User: How can a binder cover a greasy surface, satisfy an exposed strand edge and accommodate the charges nearby? The target is a GDSL-type esterase/lipase family protein from Flavobacteriaceae.

Target: MKIYNSLFAFFLLISNLVIAQTNPNEDWANLKKYEAENKTVKPMKNATVLMGDSISEFWKATSPDFFKKYPLLDRGISGQTTSQILLRFDQDVIQLKPSTVVILAGINDIAENTGPITLEEIFANIKKMVEKANENKIKVVLCSVLPANNFYWNPKILPADKVIMLNKMLKATL

Starting 66-residue minibinder: MAEIVEALREFTRERLRAMFDAGNEEVKDQLRRELELETDDPDELIERYISEYVPNPDRDNVYVPL

In silico complex, binder last:
Amino acid sequence: MKIYNSLFAFFLLISNLVIAQTNPNEDWANLKKYEAENKTVKPMKNATVLMGDSISEFWKATSPDFFKKYPLLDRGISGQTTSQILLRFDQDVIQLKPSTVVILAGINDIAENTGPITLEEIFANIKKMVEKANENKIKVVLCSVLPANNFYWNPKILPADKVIMLNKMLKATL
Amino acid sequence: MAEIVEALREFTRERLRAMFDAGNEEVKDQLRRELELETDDPDELIERYISEYVPNPDRDNVYVPL
Repeated sequence: MKIYNSLFAFFLLISNLVIAQTNPNEDWANLKKYEAENKTVKPMKNATVLMGDSISEFWKATSPDFFKKYPLLDRGISGQTTSQILLRFDQDVIQLKPSTVVILAGINDIAENTGPITLEEIFANIKKMVEKANENKIKVVLCSVLPANNFYWNPKILPADKVIMLNKMLKATL
Repeated sequence: MAEIVEALREFTRERLRAMFDAGNEEVKDQLRRELELETDDPDELIERYISEYVPNPDRDNVYVPL
């Protein structure tokens, strides 16, 4: 597979993440972002939705040949926490009726983009996404959170131990 | 789903190899800690990490390390 002509650009895009929206009285989870596109996407058998944050959002731009090879729908939103992703999960995953969803989320929670959150709460949000997918006959590819040792926008948080522990929790649920 | 999982595993192998070739010792150290594995061999570290995936043909859910 040749999916990393832009592998390093993909990683660099993560390091330039935008600060997440935190106003609860507006479209907090940015349901608007994919609303129009979802209406024009034809239902596809065997489609896969890439759900998550900036990695998922920019995957198509950084690996276009990968998207041509597989029937993929990119539904990531930069900077989002699992709380935000869960709120839009029905609209941006379930309603598209894919055969598979790839879930890649949790790093922005550890960075506290929408405020303090425990690893147990992050895990519970991800489990709810998995449950929603399974209830609708959607298979789940649950990805680890990528290694991280600092956040440039919130440097007082030391993420490495939290990433390691979250990944152990994610793996153990399967 | 099997094709996507294998594509993700190969993506991970190649990403980690490139990071290690570029001298990213912090990622190596973090993977050693996650795997509880003391090794200086980058190939061993990468293949051991990729082996953390949980294949289950009777389940609708799989875990894939990235």

Model: This design pairs a short strand with the target's Val140, Leu142 and Ser144. Its first helix covers hydrophobic side chains around target Trp59, while its second meets target Ile164 and the neighbouring charges. All structures and binding changes here are computed rather than measured. Each candidate is compared with its parent, the best design so far.

User: Would E3D with Y63Q make binding worse or better?

Model: Worse, by prediction. Binder Tyr63, on the strand, lies against target Ser144, Leu170, Lys171 and Leu174; glutamine keeps only Lys171 and Leu174. In the first helix, Asp3 gains contact with target Tyr70. Losing the ring's coverage probably outweighs that, though neither replacement is isolated.

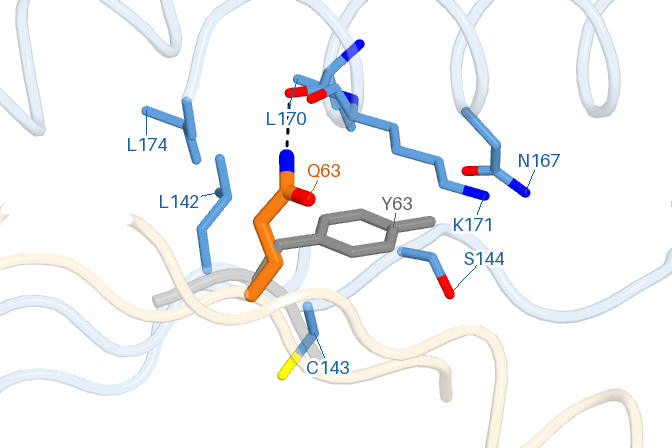
Y63Q near target Leu170, Lys171 and Leu174, with the old side chain gray, the new orange and target residues blue. The close-ups each come from a single predicted structure, whose polar contacts are dashed; the text counts only contacts that most of the models share.

User: True or false: A18M with P65K weakens binding.

Model: True, predicted binding weakens. Met18 in the first helix reaches target Leu7, while Lys65 in the binder's tail only grazes the target. The salt bridge from binder Glu36 to target Lys168 disappears, and losing proline's rigidity may also cost something.

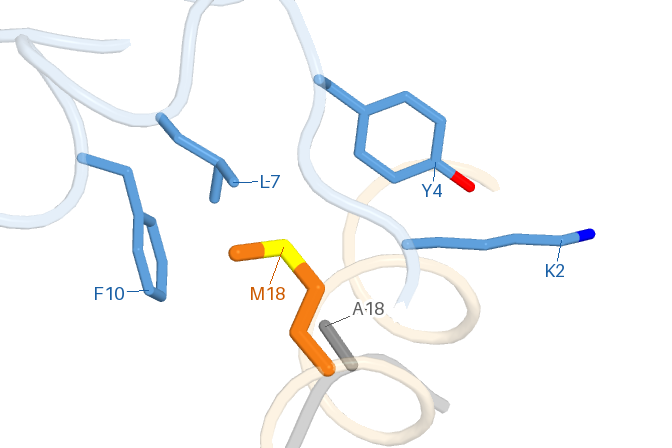
A18M near target Tyr4 and Leu7, with the old binder overlaid on the new pose.

User: I'm curious whether R15L with Y49W holds the target more firmly.

Model: No, far less firmly in the model. Leucine in the first helix preserves arginine's contact with target Leu146, but tryptophan in the third loses tyrosine's hydrogen bond to target Ser144. A backbone bond to target Val140 also goes, so lost hydrogen bonding may contribute.

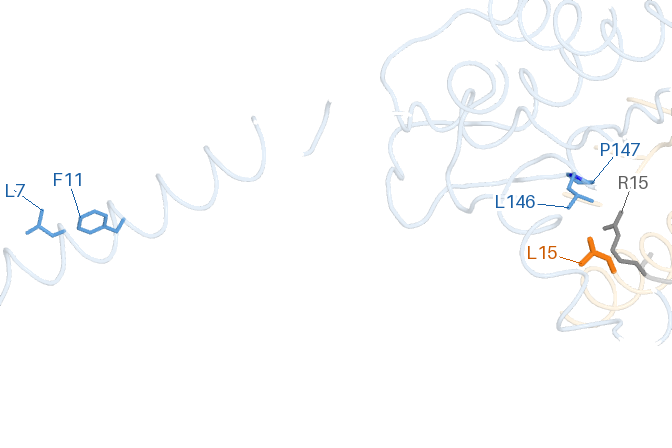
R15L beside target Leu146 and Pro147.

User: Hypothetically, would N24D with D60N help or hurt?

Model: Neither, as predicted. Both are binder loop positions. Asp24 merely brushes target Asn149, and residue 60 still bonds to target Val140 through its backbone, which either side chain allows.

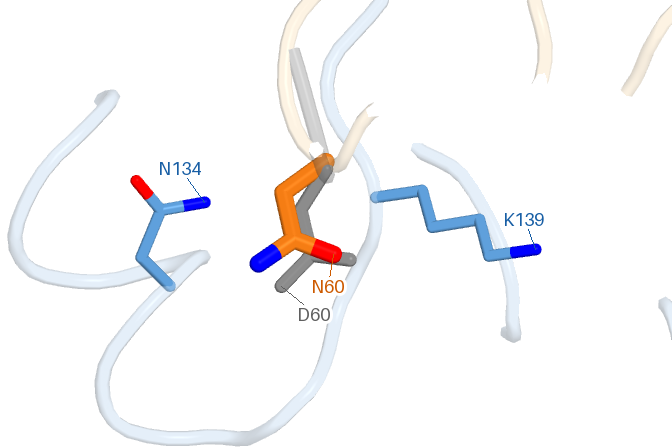
D60N near target Asn134 and Lys139.

User: True or false: L8R with Q30E makes a weaker binder.

Model: True, it is predicted to be far weaker. Glu30 in the second helix retains glutamine's contacts. Arg8 in the first stays against target Trp59 but loses Val102. Putting a charge on that hydrophobic patch is a plausible penalty, though the glutamate may contribute.

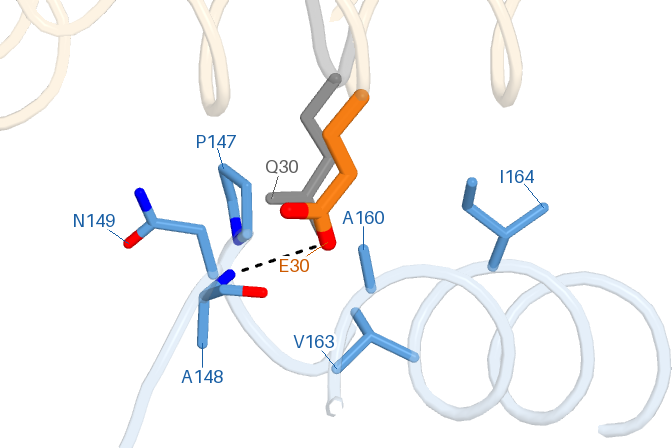
Q30E among target Pro147, Ala148, Ala160 and Ile164.

User: Do A18V, E34K and V64E give a firmer hold than the parent?

Model: No, the computed hold is much looser. Binder Val18 makes no steady contact. Lys34 in the second helix gives up glutamate's contact with target Ile164 and hydrogen bond to Asn167, and nearby target lysines may repel it. Binder Glu64 keeps the strand pairing but loses valine's hydrophobic contact with target Val141.

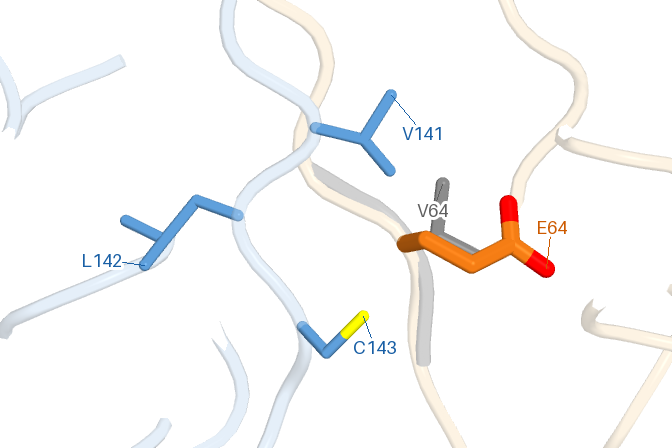
V64E beside target Val141, Leu142 and Cys143.

User: Would A7G with E34Y make binding worse or better?

Model: Better, by prediction, and this candidate becomes the parent. Binder Tyr34 trades the hydrogen bond for broader packing across target Ile164, Asn167 and Lys168. Gly7 largely withdraws from target Phe66 and Tyr70, while its helix neighbour Glu3 gains a backbone hydrogen bond to Tyr70. The ring plausibly helps, but the credit cannot be divided.

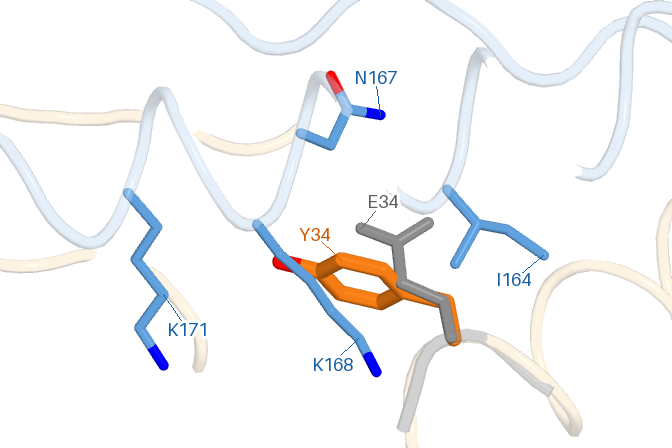
E34Y beside target Ile164, Asn167 and Lys168.

User: True or false: R15W with Y49E weakens binding.

Model: True, and the predicted loss is large. Binder Trp15 adds contact with target Phe11, but binder Glu49 lacks the hydrogen bond to target Ser144. Both candidates altering this pair lose that bond, although both also remove Arg15.

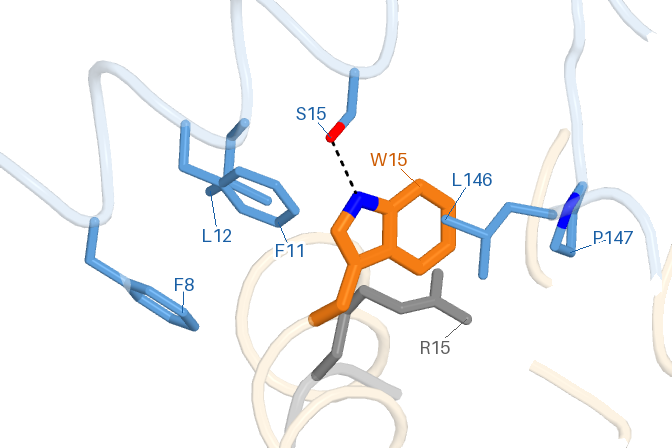
R15W near target Phe11 and Leu146.

User: I wonder whether E26S with Y63I leaves the target more firmly bound.

Model: No, less firmly in the model. Ser26 in the second helix gains a hydrogen bond to target Asn149 as binder Gln30 loses its own. Binder Ile63 exchanges target Ser144 for Leu142; a branched side chain may fit here less well than a flat ring.

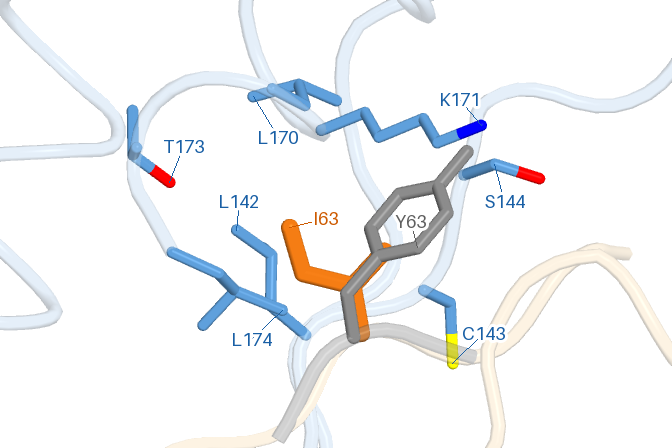
Y63I among target Leu142, Leu170, Lys171 and Leu174.

User: Hypothetically, is binding worse or better with N24D and P55E?

Model: Better, the prediction says, making this the parent. Neither new loop residue touches the target steadily, though binder Tyr63 gains contact with target Leu142. The contacts offer little explanation; added negative charge might suit the target's lysines at a distance.

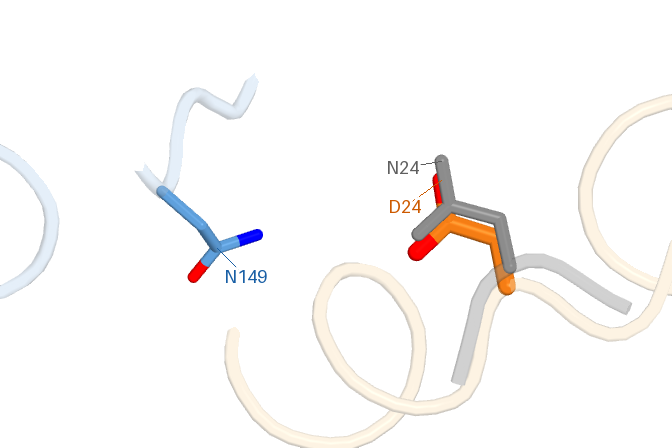
N24D near target Asn149.

User: True or false: A2E, P57E and R59G together weaken binding.

Model: False, predicted binding strengthens, and all three carry forward. Binder Arg59 only skims target Asn134 in the parent, and neither helical Glu2 nor loop residues Glu57 and Gly59 make steady contact. The binder again grows more negative, which suggests electrostatics without establishing it.

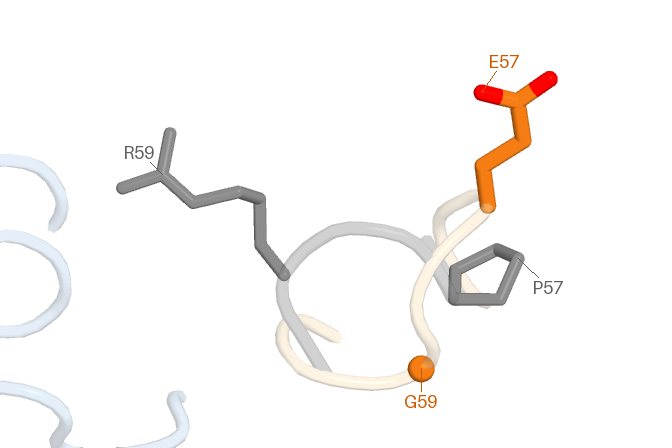
R59G and P57E, with the old binder overlaid on the new pose and no target residue close enough to draw.

User: Does D60T with V62A tighten the hold?

Model: No, the modelled hold is about as firm. Alanine on the binder's strand loses valine's contact with target Val141, yet the backbone bonds to target Val140 and Leu142 persist. The pairing seems to matter more here than the side chains.

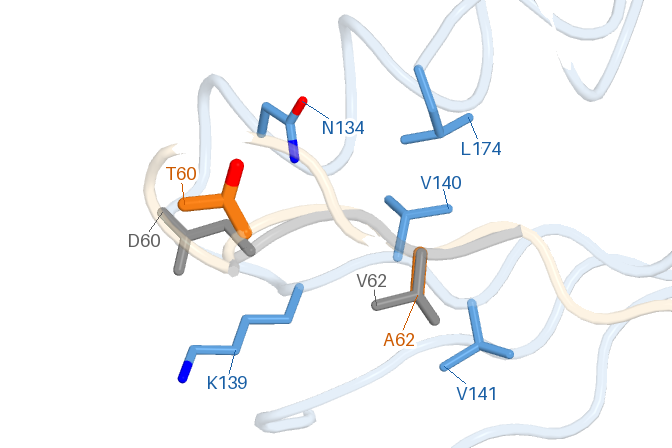
V62A and D60T near target Lys139, Val140 and Val141.

User: Would V27M with Y63F make binding worse or better?

Model: Neither, by prediction, so the parent stays. Met27 in the second helix rests on target Pro147 as valine does. Binder Phe63 keeps tyrosine's contacts, suggesting that the ring matters more than its hydroxyl.

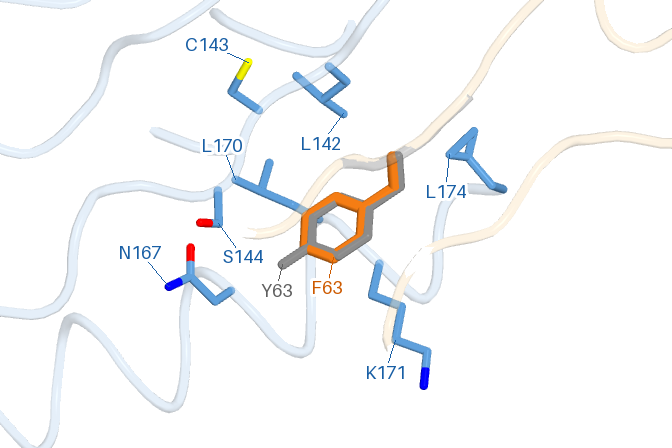
Y63F among target Ser144, Leu170, Lys171 and Leu174.

User: True or false: Y34M with N61K gives a weaker binder.

Model: True, it is expected to be weaker. Binder Met34 keeps target Ile164 but loses Asn167 and Lys168, and binder Glu36 loses its salt bridge. On the strand, Lys61 preserves the hydrogen bond to target Asn134 and adds contact with Val140, making the missing ring the likelier cause.

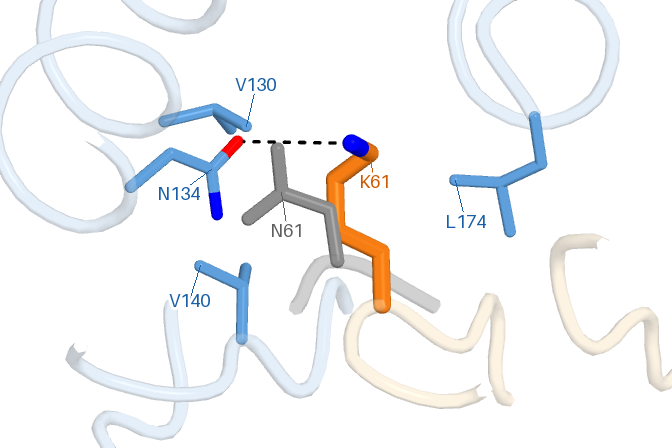
N61K near target Asn134 and Val140.

User: I'm curious whether Y34H, V54W and D60Q secure the target more firmly.

Model: No, less firmly, as computed. Binder loop residues Trp54 and Gln60 add hydrogen bonds to the backbone of target Lys171 and Ile138, respectively. However, the smaller His34 misses target Asn167, and the binder's strand loses some packing. Extra hydrogen bonds apparently do not compensate.

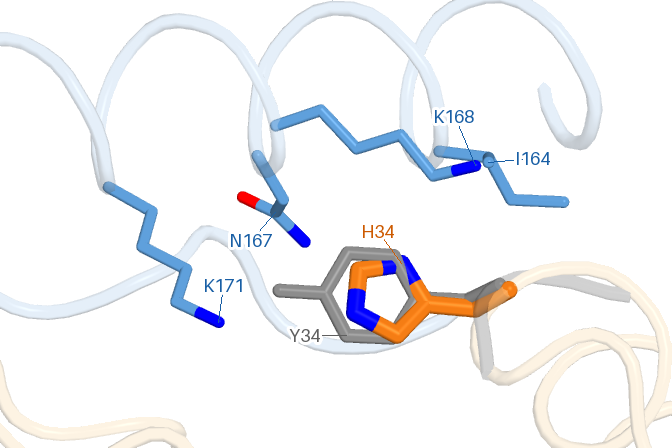
Y34H beside target Ile164, Asn167 and Lys168.

User: Hypothetically, would M1R with L8I help or hurt?

Model: Predicted binding is far worse. Binder Arg1 still meets target Thr100, Lys139 and Val141, and binder Ile8 still meets target Trp59, so these contacts do not explain it. Binder Glu3 loses its bond to target Tyr70; charge beside Lys139 or beta branching in the helix might be responsible.

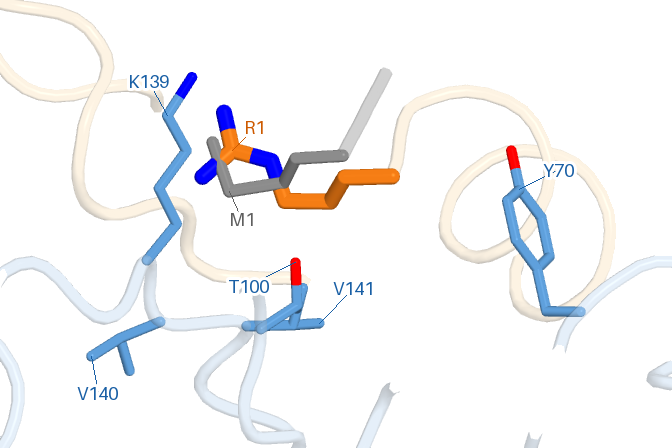
M1R near target Thr100, Lys139 and Val141.

User: True or false: E3P with F11W weakens binding.

Model: False; predicted binding barely shifts, and the parent stays. Trp11 in the first helix keeps target Trp59, adds Phe66 and hydrogen-bonds to Ser63. Binder Pro3 loses the bond to target Tyr70 and most of that contact, so the effects may cancel.

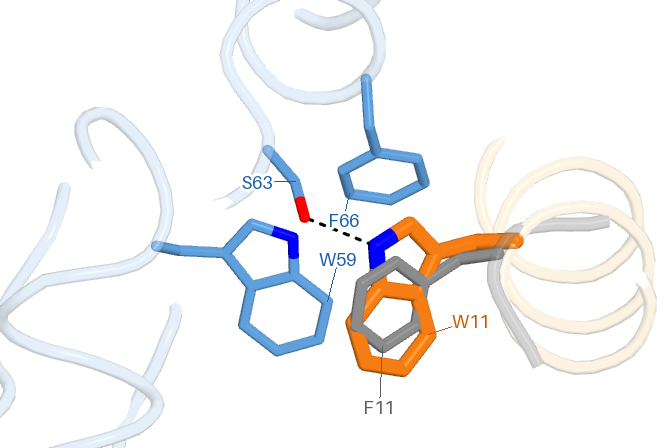
F11W beside target Trp59, Ser63 and Phe66.

User: Which design is best overall?

Model: The one carrying A2E, A7G, N24D, E34Y, P55E, P57E and R59G. It is predicted to bind far better than the start, with a confidently modelled interface.

Final sequence: MEEIVEGLREFTRERLRAMFDAGDEEVKDQLRRYLELETDDPDELIERYISEYVENEDGDNVYVPL

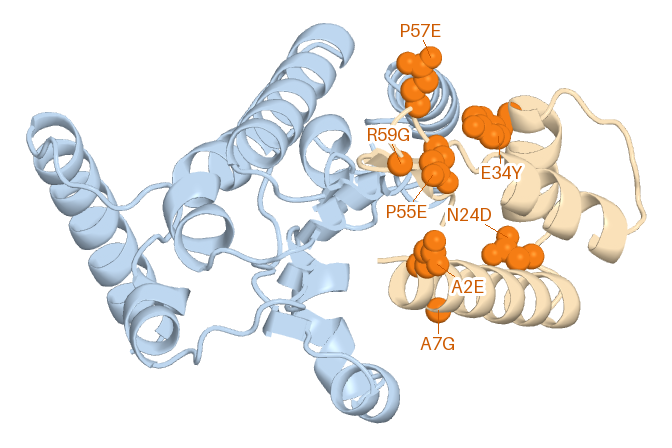
The final complex, with the target pale blue, the binder pale orange and side chains that differ from the start as orange spheres.

User: What does this target want from a binder?

Model: The predictions favor backbone pairing from binder residues 60, 62 and 64 to target Val140, Leu142 and Ser144, with an aromatic ring at 63 and nonpolar Val64. In the second helix, they favor Tyr34 across target Ile164, Asn167 and Lys168, alongside Gln30's hydrogen bonds. Binder Arg33, Glu36 and Glu52 supply salt bridges to target Asp161, Lys168 and Lys171.

They also favor keeping the binder's hydrophobic Met1 and Leu8, an aromatic residue at 11, and Arg15 together with hydrogen-bonding Tyr49. Acidic residues outside the contact surface may help. Because replacements come in groups, these preferences are inferences, but the predictions argue against charge at binder positions 1, 8 and 64, giving up tyrosine at 34, or removing the ring at 63.